The target is a HEPN domain-containing protein from Pseudomonadota.

Target sequence: MDEVDDCDIGAWLASRPTLTEERNHPNHWFNRGADLHASAGALWYAMQHDEQKKIARELGFGRGYSLGVACWPVYHMMCGLALEVIMKAVLVQRSSHVEKTHSLVKLVELLRLTKSADELSMLRYYEQAVVWAGRYPVPTRCTDEKLKEYWSLAGDVLTSPVKMSSDSTIEIRTGNGASDWERFSAMWSEIASLFKHT

Starting binder sequence: SIIIYIVSDKPTELFIILRIVKDGDVVAALDVRYDKETGEVNIKVLIIIGPPISQEYLMEKAKIAVEIARKYLASQ

Predicted starting complex, target first:
Amino acid sequence: MDEVDDCDIGAWLASRPTLTEERNHPNHWFNRGADLHASAGALWYAMQHDEQKKIARELGFGRGYSLGVACWPVYHMMCGLALEVIMKAVLVQRSSHVEKTHSLVKLVELLRLTKSADELSMLRYYEQAVVWAGRYPVPTRCTDEKLKEYWSLAGDVLTSPVKMSSDSTIEIRTGNGASDWERFSAMWSEIASLFKHT
Amino acid sequence: SIIIYIVSDKPTELFIILRIVKDGDVVAALDVRYDKETGEVNIKVLIIIGPPISQEYLMEKAKIAVEIARKYLASQ
Repeated sequence: MDEVDDCDIGAWLASRPTLTEERNHPNHWFNRGADLHASAGALWYAMQHDEQKKIARELGFGRGYSLGVACWPVYHMMCGLALEVIMKAVLVQRSSHVEKTHSLVKLVELLRLTKSADELSMLRYYEQAVVWAGRYPVPTRCTDEKLKEYWSLAGDVLTSPVKMSSDSTIEIRTGNGASDWERFSAMWSEIASLFKHT
Repeated sequence: SIIIYIVSDKPTELFIILRIVKDGDVVAALDVRYDKETGEVNIKVLIIIGPPISQEYLMEKAKIAVEIARKYLASQ
């Protein structure tokens, strides 16, 4: 096939999607969300399994190093990113518009999903992990009040108080499983089921 | 005051996150591991906010937190 002159090449190029349009295809958004979902699962496995000590040793970390502690904020960030990207995949498929927000609650609203107050609080916690807490020790433009608000949110969402004696200097809280893989994965999969594969 | 977050209780180890609170503010957070076979307590300082806090003080609080957590768990 012969090459065309500059005018014909320009017309042909204008008729095709831009590289940006091609990379924004809903399938690419879905695939990235699925990879983030799997990555969160890999982190969860490493955090919960007895092999974390072996993994840490093989990677060259010292004997006292805890992958469970190190991966905890990153796991929550990965969960939040997986949810953000899968919701954007569904939105892009519906409207061809790429939302730029990191607000998981806003994305839920745009999808017209019904979520309980507890689920919305969990989404706000994941959003904090995405925006800063999985990445940095403090949020951008941090104040002590913002840190206290974050710790209160984390405590309310991820833990439940234990009923004990009235000693006011000691509080025990136990994990309530709200961010466990099974719970996160169920939420992710529910949203992913809205995506229509072609 | 202290806040004890029991992360996991396995046959070989107890893992807690200890937060030390002064005047309503968190001033330290520790990863605390108790080896059930040796009785050894190991700490990893995650963060200290404000003035320096000695390793000896943090270890003392971690041992107290482990004792409290173990008593709670035994009562379940």

All structures and effects on binding described here come from computation, and none has been measured in an experiment.

## Mutant 1

Ser1Lys + Arg33Phe is predicted to strengthen binding relative to the starting binder. At the tip of the binder's first strand, Lys1 keeps serine's contact with target Thr169 and adds a salt bridge to target Glu171. On the third strand, Arg33 only grazes target Ser66, whereas Phe33 lies against Gly64, Tyr65, Ser66 and Val69. Binder Lys10 also picks up target Gln48. The charge pair, the broader packing or both could be responsible, and both substitutions enter the parent sequence.

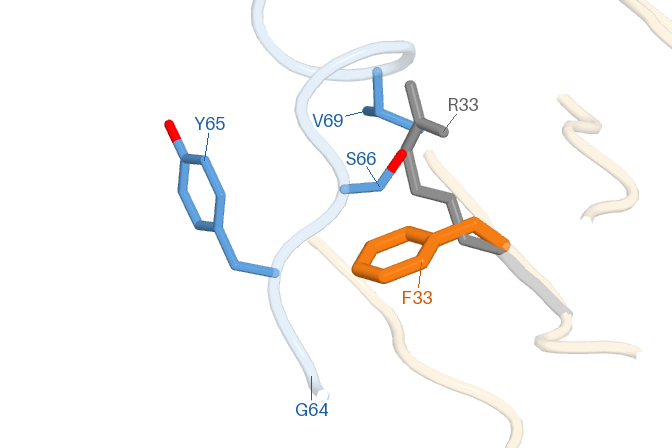
Arg33Phe by target Gly64, Tyr65, Ser66 and Val69, with the old binder overlaid on the new pose, the old side chain gray, the new one orange and target residues blue. These views use one predicted model apiece and draw its polar contacts as dashes; the text goes by what most predictions agree on, which may be fewer bonds.

## Mutant 2

Ile2Leu + Arg19Glu leaves predicted binding about the same. Binder Leu2, like isoleucine, rests on target Ile170 and makes backbone hydrogen bonds to Thr169 and Glu171. On the binder's second strand, Arg19 packs against target Trp151 and hydrogen-bonds to its backbone, while Glu19 hardly reaches it. Binder Phe33 also loses target Gly64. These lost contacts appear to matter little, and the parent sequence stays as it is.

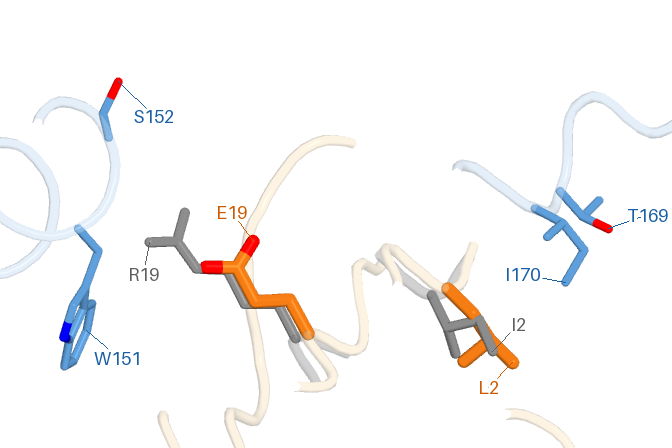
Ile2Leu + Arg19Glu with target Trp151, Ser152, Thr169 and Ile170.

## Mutant 3

Tyr5Gln + Phe15Asp is predicted to weaken binding greatly. In the parent sequence, Tyr5 on the first strand contacts target Gly155, Thr159 and Arg173, and Phe15 on the second covers target Val69 and Trp72. The mutant cannot be placed reliably on the target. Putting a carboxylate against a nonpolar patch is a plausible cost, though this pair does not separate the two substitutions. Neither is kept.

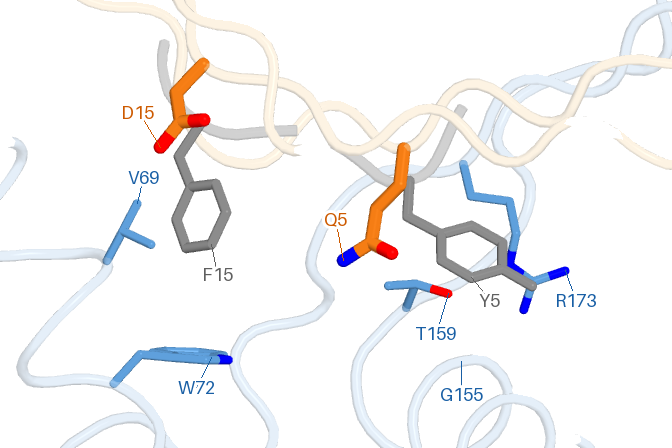
Tyr5Gln + Phe15Asp with target Val69, Trp72, Gly155, Thr159 and Arg173.

## Mutant 4

With Asn42Leu, on the binder's fourth strand, predicted binding weakens. Both side chains touch target Gly64, while binder Phe33 loses its contact with that glycine. The same loss is tolerated in mutant 2, so the contacts do not explain the result. Asn42 stays.

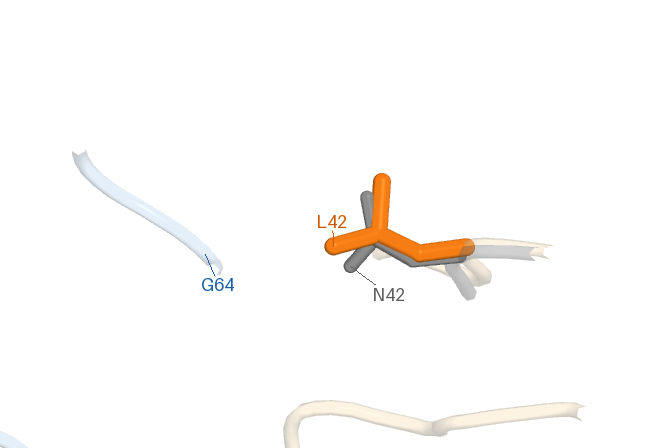
Asn42Leu beside target Gly64.

## Mutant 5

Ile47Gly is predicted to strengthen binding by a large margin. Ile47, on the binder's fourth strand, sits against target Trp151, which glycine only brushes. With that side chain gone, binder Ile49 gains contacts with target Asp144 and Lys148, and binder Ile3 reaches target Arg173. The bulky isoleucine may have been keeping neighboring residues from settling onto the target helix. Gly47 joins the parent sequence.

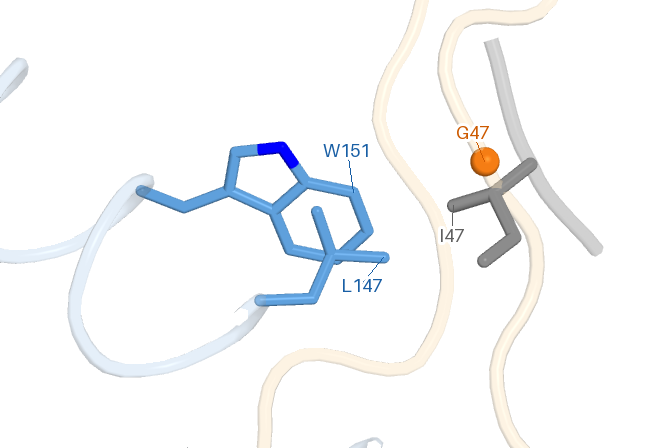
Ile47Gly near target Leu147 and Trp151.

## Mutant 6

Asp25Ser makes no appreciable difference to predicted binding. Asp25, on the binder's third strand, lies against target Lys148 and forms a salt bridge with it, whereas serine retains only a glancing contact. Surface salt bridges often contribute little because water solvates the separate charges well, which may be the case here. The substitution is not carried forward.

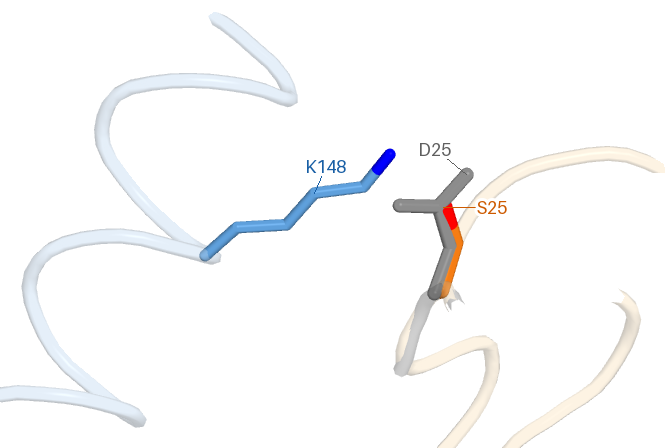
Asp25Ser beside target Lys148.

## Mutant 7

Much weaker binding is predicted for Ile4Lys. Binder Ile4 lies in the middle of the first strand, where its backbone hydrogen-bonds to target Glu171 and Arg173, pairing the two proteins strand to strand. No dependable bound arrangement emerges with lysine. It has the same backbone groups, so the likely problem is its charge or the loss of a nonpolar, beta-branched side chain that supports the strand. Ile4 is retained.

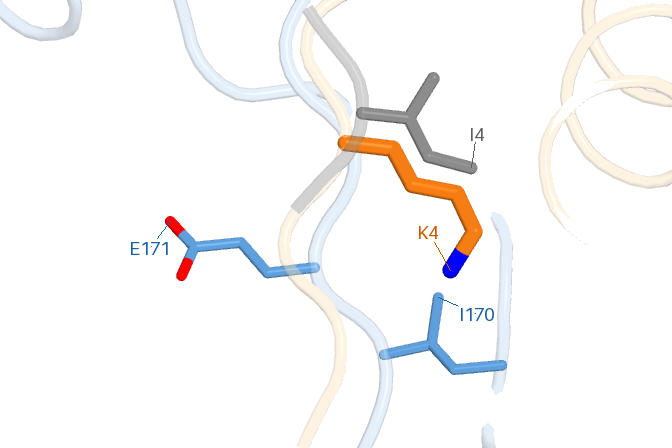
Ile4Lys near target Ile170 and Glu171.

## Mutant 8

Ile3Met is predicted to weaken binding sharply. On the binder's first strand, Ile3 contacts both Glu171 and Arg173 of the target, while methionine keeps only Glu171. That is a small change for so large an effect. Methionine is also more flexible and lacks the beta branch that favors a strand, so it may support the pairing less well. The parent sequence keeps Ile3.

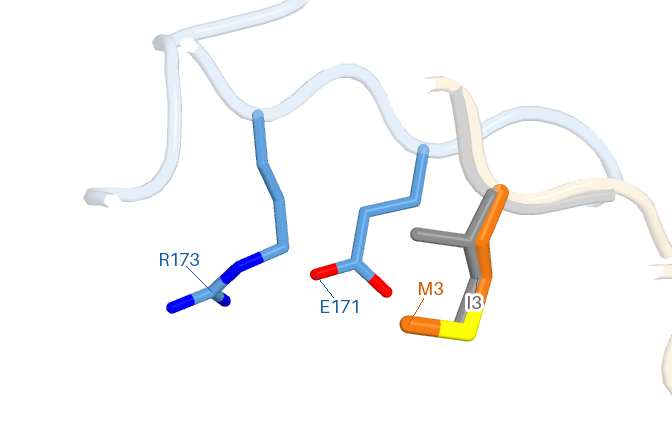
Ile3Met with target Glu171 and Arg173.

## Mutant 9

For Lys10Glu + Glu13Arg, the prediction is a large weakening of binding. Binder Lys10 rests against target Gln48, whereas Glu10 only skims target His49. At binder position 13, arginine preserves the hydrogen bond to target Ser66. Farther away, binder Asp31 loses target Val69, and binder Asp35 loses its salt bridge to target Lys53. The charge reversals may shift this end of the sheet, but their effects cannot be told apart. Both are dropped.

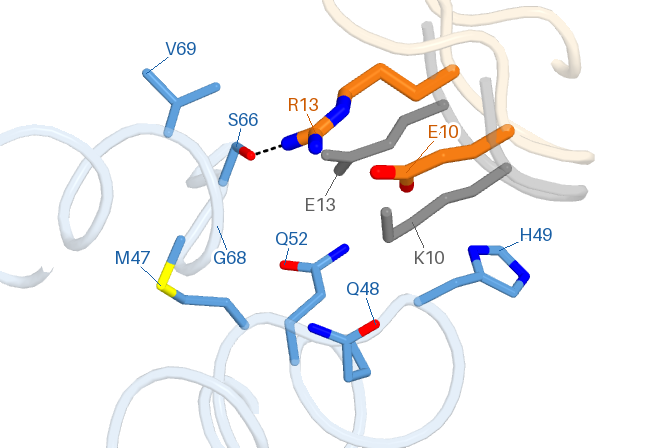
Lys10Glu + Glu13Arg with target Met47, Gln48, His49, Gln52, Ser66, Gly68 and Val69.

## Mutant 10

Glu13Arg + Gly47Lys is predicted to weaken binding severely. In the parent sequence, Glu13 hydrogen-bonds to target Ser66 and Gly47 lightly touches target Trp151. The mutant's placement is too uncertain to assign contacts. A long lysine could restore the crowding that glycine seems to relieve, but Glu13Arg also appears in mutant 9 and may share the cost. The parent sequence is unchanged.

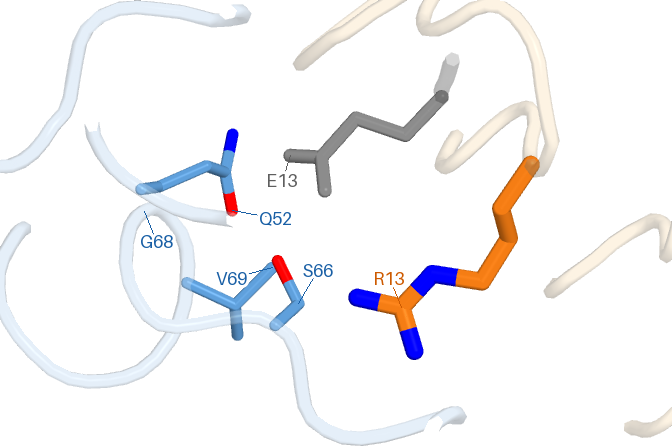
Glu13Arg near target Gln52, Ser66, Gly68 and Val69.

## Mutant 11

Predicted binding weakens with Ile3Ala + Glu13Asp. Binder Ala3 scarcely reaches target Glu171 and gives up Arg173, and the salt bridge from binder Lys1 to Glu171 disappears. The binder's shorter Asp13 hydrogen-bonds to target Gln52 in place of Ser66. Together with mutant 8, this suggests that isoleucine's shape suits position 3, although the change at 13 may contribute. Neither substitution is adopted.

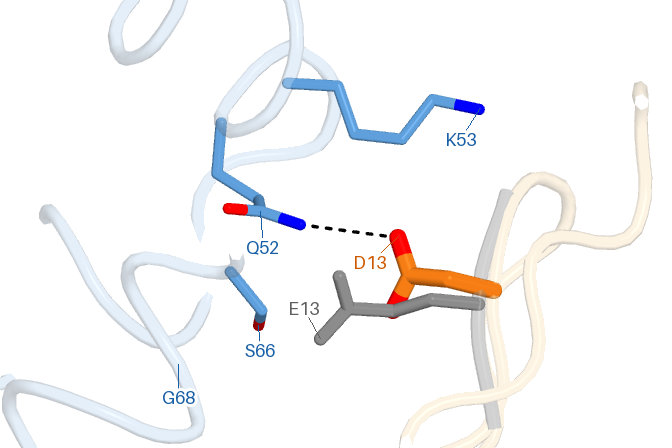
Glu13Asp with target Gln52, Lys53, Ser66 and Gly68.

## Mutant 12

Ile4Asn is predicted to weaken binding substantially. Binder Asn4 makes the same backbone hydrogen bonds to target Glu171 and Arg173, so the contacts offer no explanation. Since lysine also fares badly here, the position probably needs a hydrophobic, strand-favoring side chain, perhaps to stabilize the binder's own fold behind the paired edge. Ile4 remains.

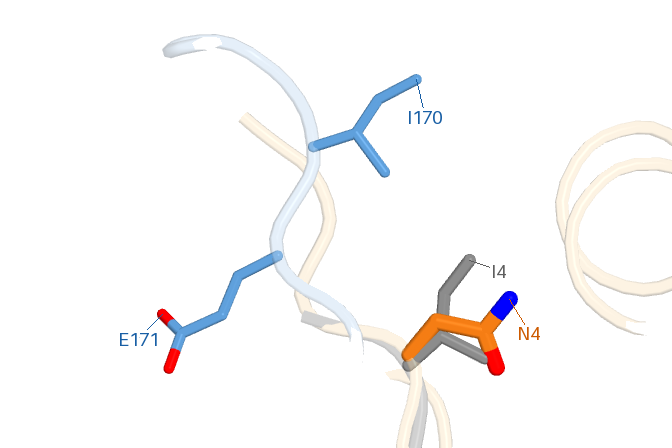
Ile4Asn near target Ile170 and Glu171.

## Mutant 13

Asp35Gly + Glu37Arg gives weaker predicted binding. Binder Asp35, on the third strand, and Glu37, in the following loop, both form salt bridges with target Lys53, and Glu37 also packs against it. Neither replacement holds a lasting contact with the target. Removing both acidic partners and placing a positive charge nearby is the likely cost, and glycine may also loosen the strand. Both acids stay in the parent sequence.

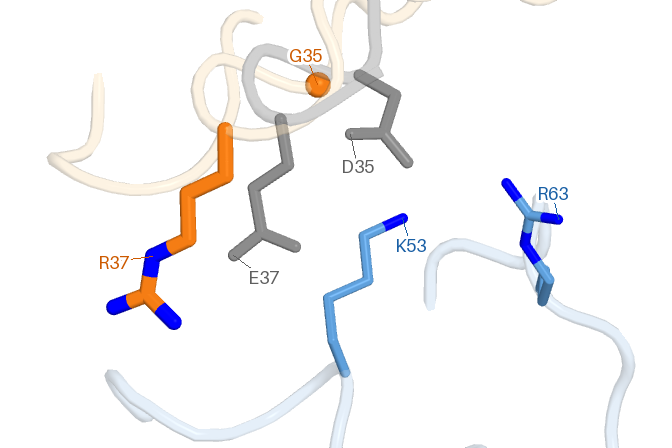
Asp35Gly + Glu37Arg with target Lys53 and Arg63.

## Mutant 14

Thr12Asp + Tyr72Trp is predicted to weaken binding greatly. In a binder loop, Asp12 loses threonine's faint contact with target Lys53. On the binder's helix, Tyr72 contacts target Val162, Ile172 and Thr174, while tryptophan misses Ile172. Binder Glu13 also trades its hydrogen bond to target Ser66 for ones to His49 and Gln52. A poorer fit of the larger ring or the rearrangement near the loop could be responsible, and neither substitution is kept.

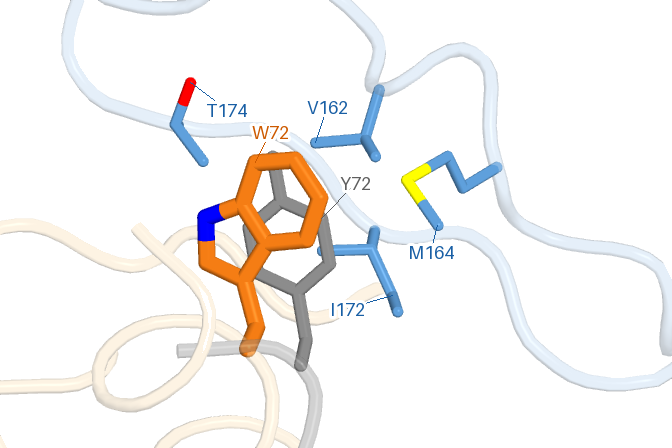
Tyr72Trp with target Val162, Met164, Ile172 and Thr174.

## Mutant 15

Predicted binding is essentially unchanged by Arg19Glu + Phe33Val. Binder Glu19 again loses most of the contact with target Trp151, and binder Val33 keeps target Ser66 and Val69 but not Gly64. Binder Ile3 loses target Arg173, and binder Asp25 and Glu37 lose their salt bridges to target Lys148 and Lys53, respectively. A smaller nonpolar residue seems adequate at 33, and losing Arg173 alone is unlikely to explain mutant 8. The parent sequence stands.

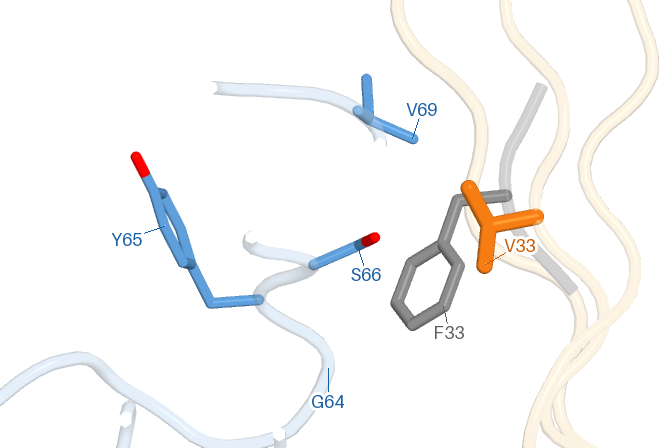
Phe33Val with target Gly64, Tyr65, Ser66 and Val69.

## Mutant 16

Ile49Glu is predicted to make binding far weaker. From a binder loop, Ile49 lies across Asp144, Leu147, Lys148 and Trp151 on a target helix. Glutamate forms a salt bridge with Lys148, but binder Asp25 loses its own, and the new carboxylate sits close to target Asp144. The mutant appears to give up nonpolar packing and incur repulsion merely to exchange one salt bridge for another. Ile49 is kept.

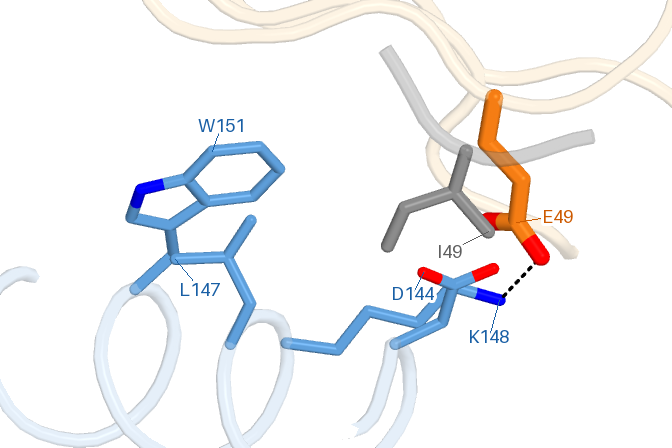
Ile49Glu with target Asp144, Leu147, Lys148 and Trp151.

## Mutant 17

Tyr5Gln + Val7Ile is predicted to strengthen binding. On the binder's first strand, Gln5 keeps target Thr159 and Arg173 but loses Gly155, and Ile7 contacts target Trp72 as valine does. Binder Arg19 now lies near the like charge of target Arg173. These contacts do not clearly explain the gain, though isoleucine may fill the space beside Trp72 better. Because Gln5 is tolerated here, Phe15Asp becomes the likelier cause of the loss in mutant 3. Both substitutions are carried forward.

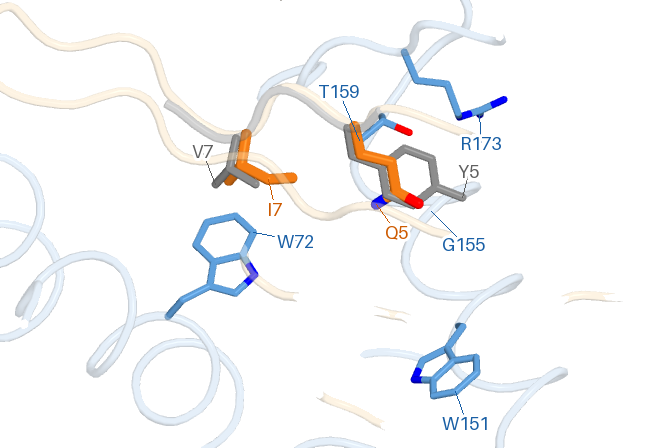
Tyr5Gln + Val7Ile with target Trp72, Trp151, Gly155, Thr159 and Arg173.

## Final sequence and design guidance

The best design overall is mutant 17, which carries Ser1Lys + Tyr5Gln + Val7Ile + Arg33Phe + Ile47Gly and is predicted to bind much more strongly than the starting binder.

Final binder sequence: KIIIQIISDKPTELFIILRIVKDGDVVAALDVFYDKETGEVNIKVLGIIGPPISQEYLMEKAKIAVEIARKYLASQ

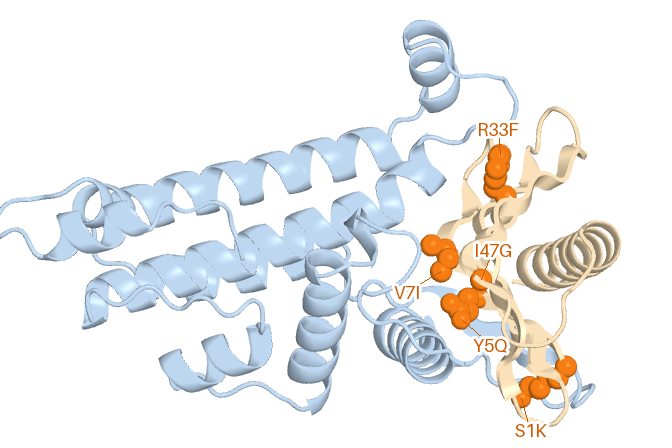
The whole final complex, with the target pale blue, the binder pale orange and the side chains that differ from the start as orange spheres.

The predictions favor a binder whose first strand pairs with the target from Thr169 to Gly175, through the backbones of binder residues 2, 4 and 6. Side chains matter along this strand: isoleucine is preferred to methionine at 3 and to lysine or asparagine at 4, while position 2 appears to accept leucine. Binder Ile68 and Tyr72 together cover the adjoining nonpolar residues of the target, Val162, Met164, Ile170 and Ile172. Binder Lys1, Gln5, Ile7 and Phe33 are each favored as part of a pair, so their individual contributions are unknown.

Across the sheet, the predictions favor nonpolar side chains at binder positions 7, 15 and 33, facing the patch formed by target Val69 and Trp72, and acidic ones at 35 and 37, facing target Lys53. Near target Trp151 they favor glycine at binder position 47, with hydrophobic Ile49 lying on the helix. The charges of binder Arg19 and Asp25 seem dispensable.

The predictions argue against a polar residue at binder position 4, bulk at 47 and an acid at 49, even one that gains a salt bridge. On the less direct evidence of paired substitutions, they also disfavor aspartate at 15, reversing the charges at 10 and 13, removing both acids beside target Lys53, and combining Asp12 with Trp72 in the binder.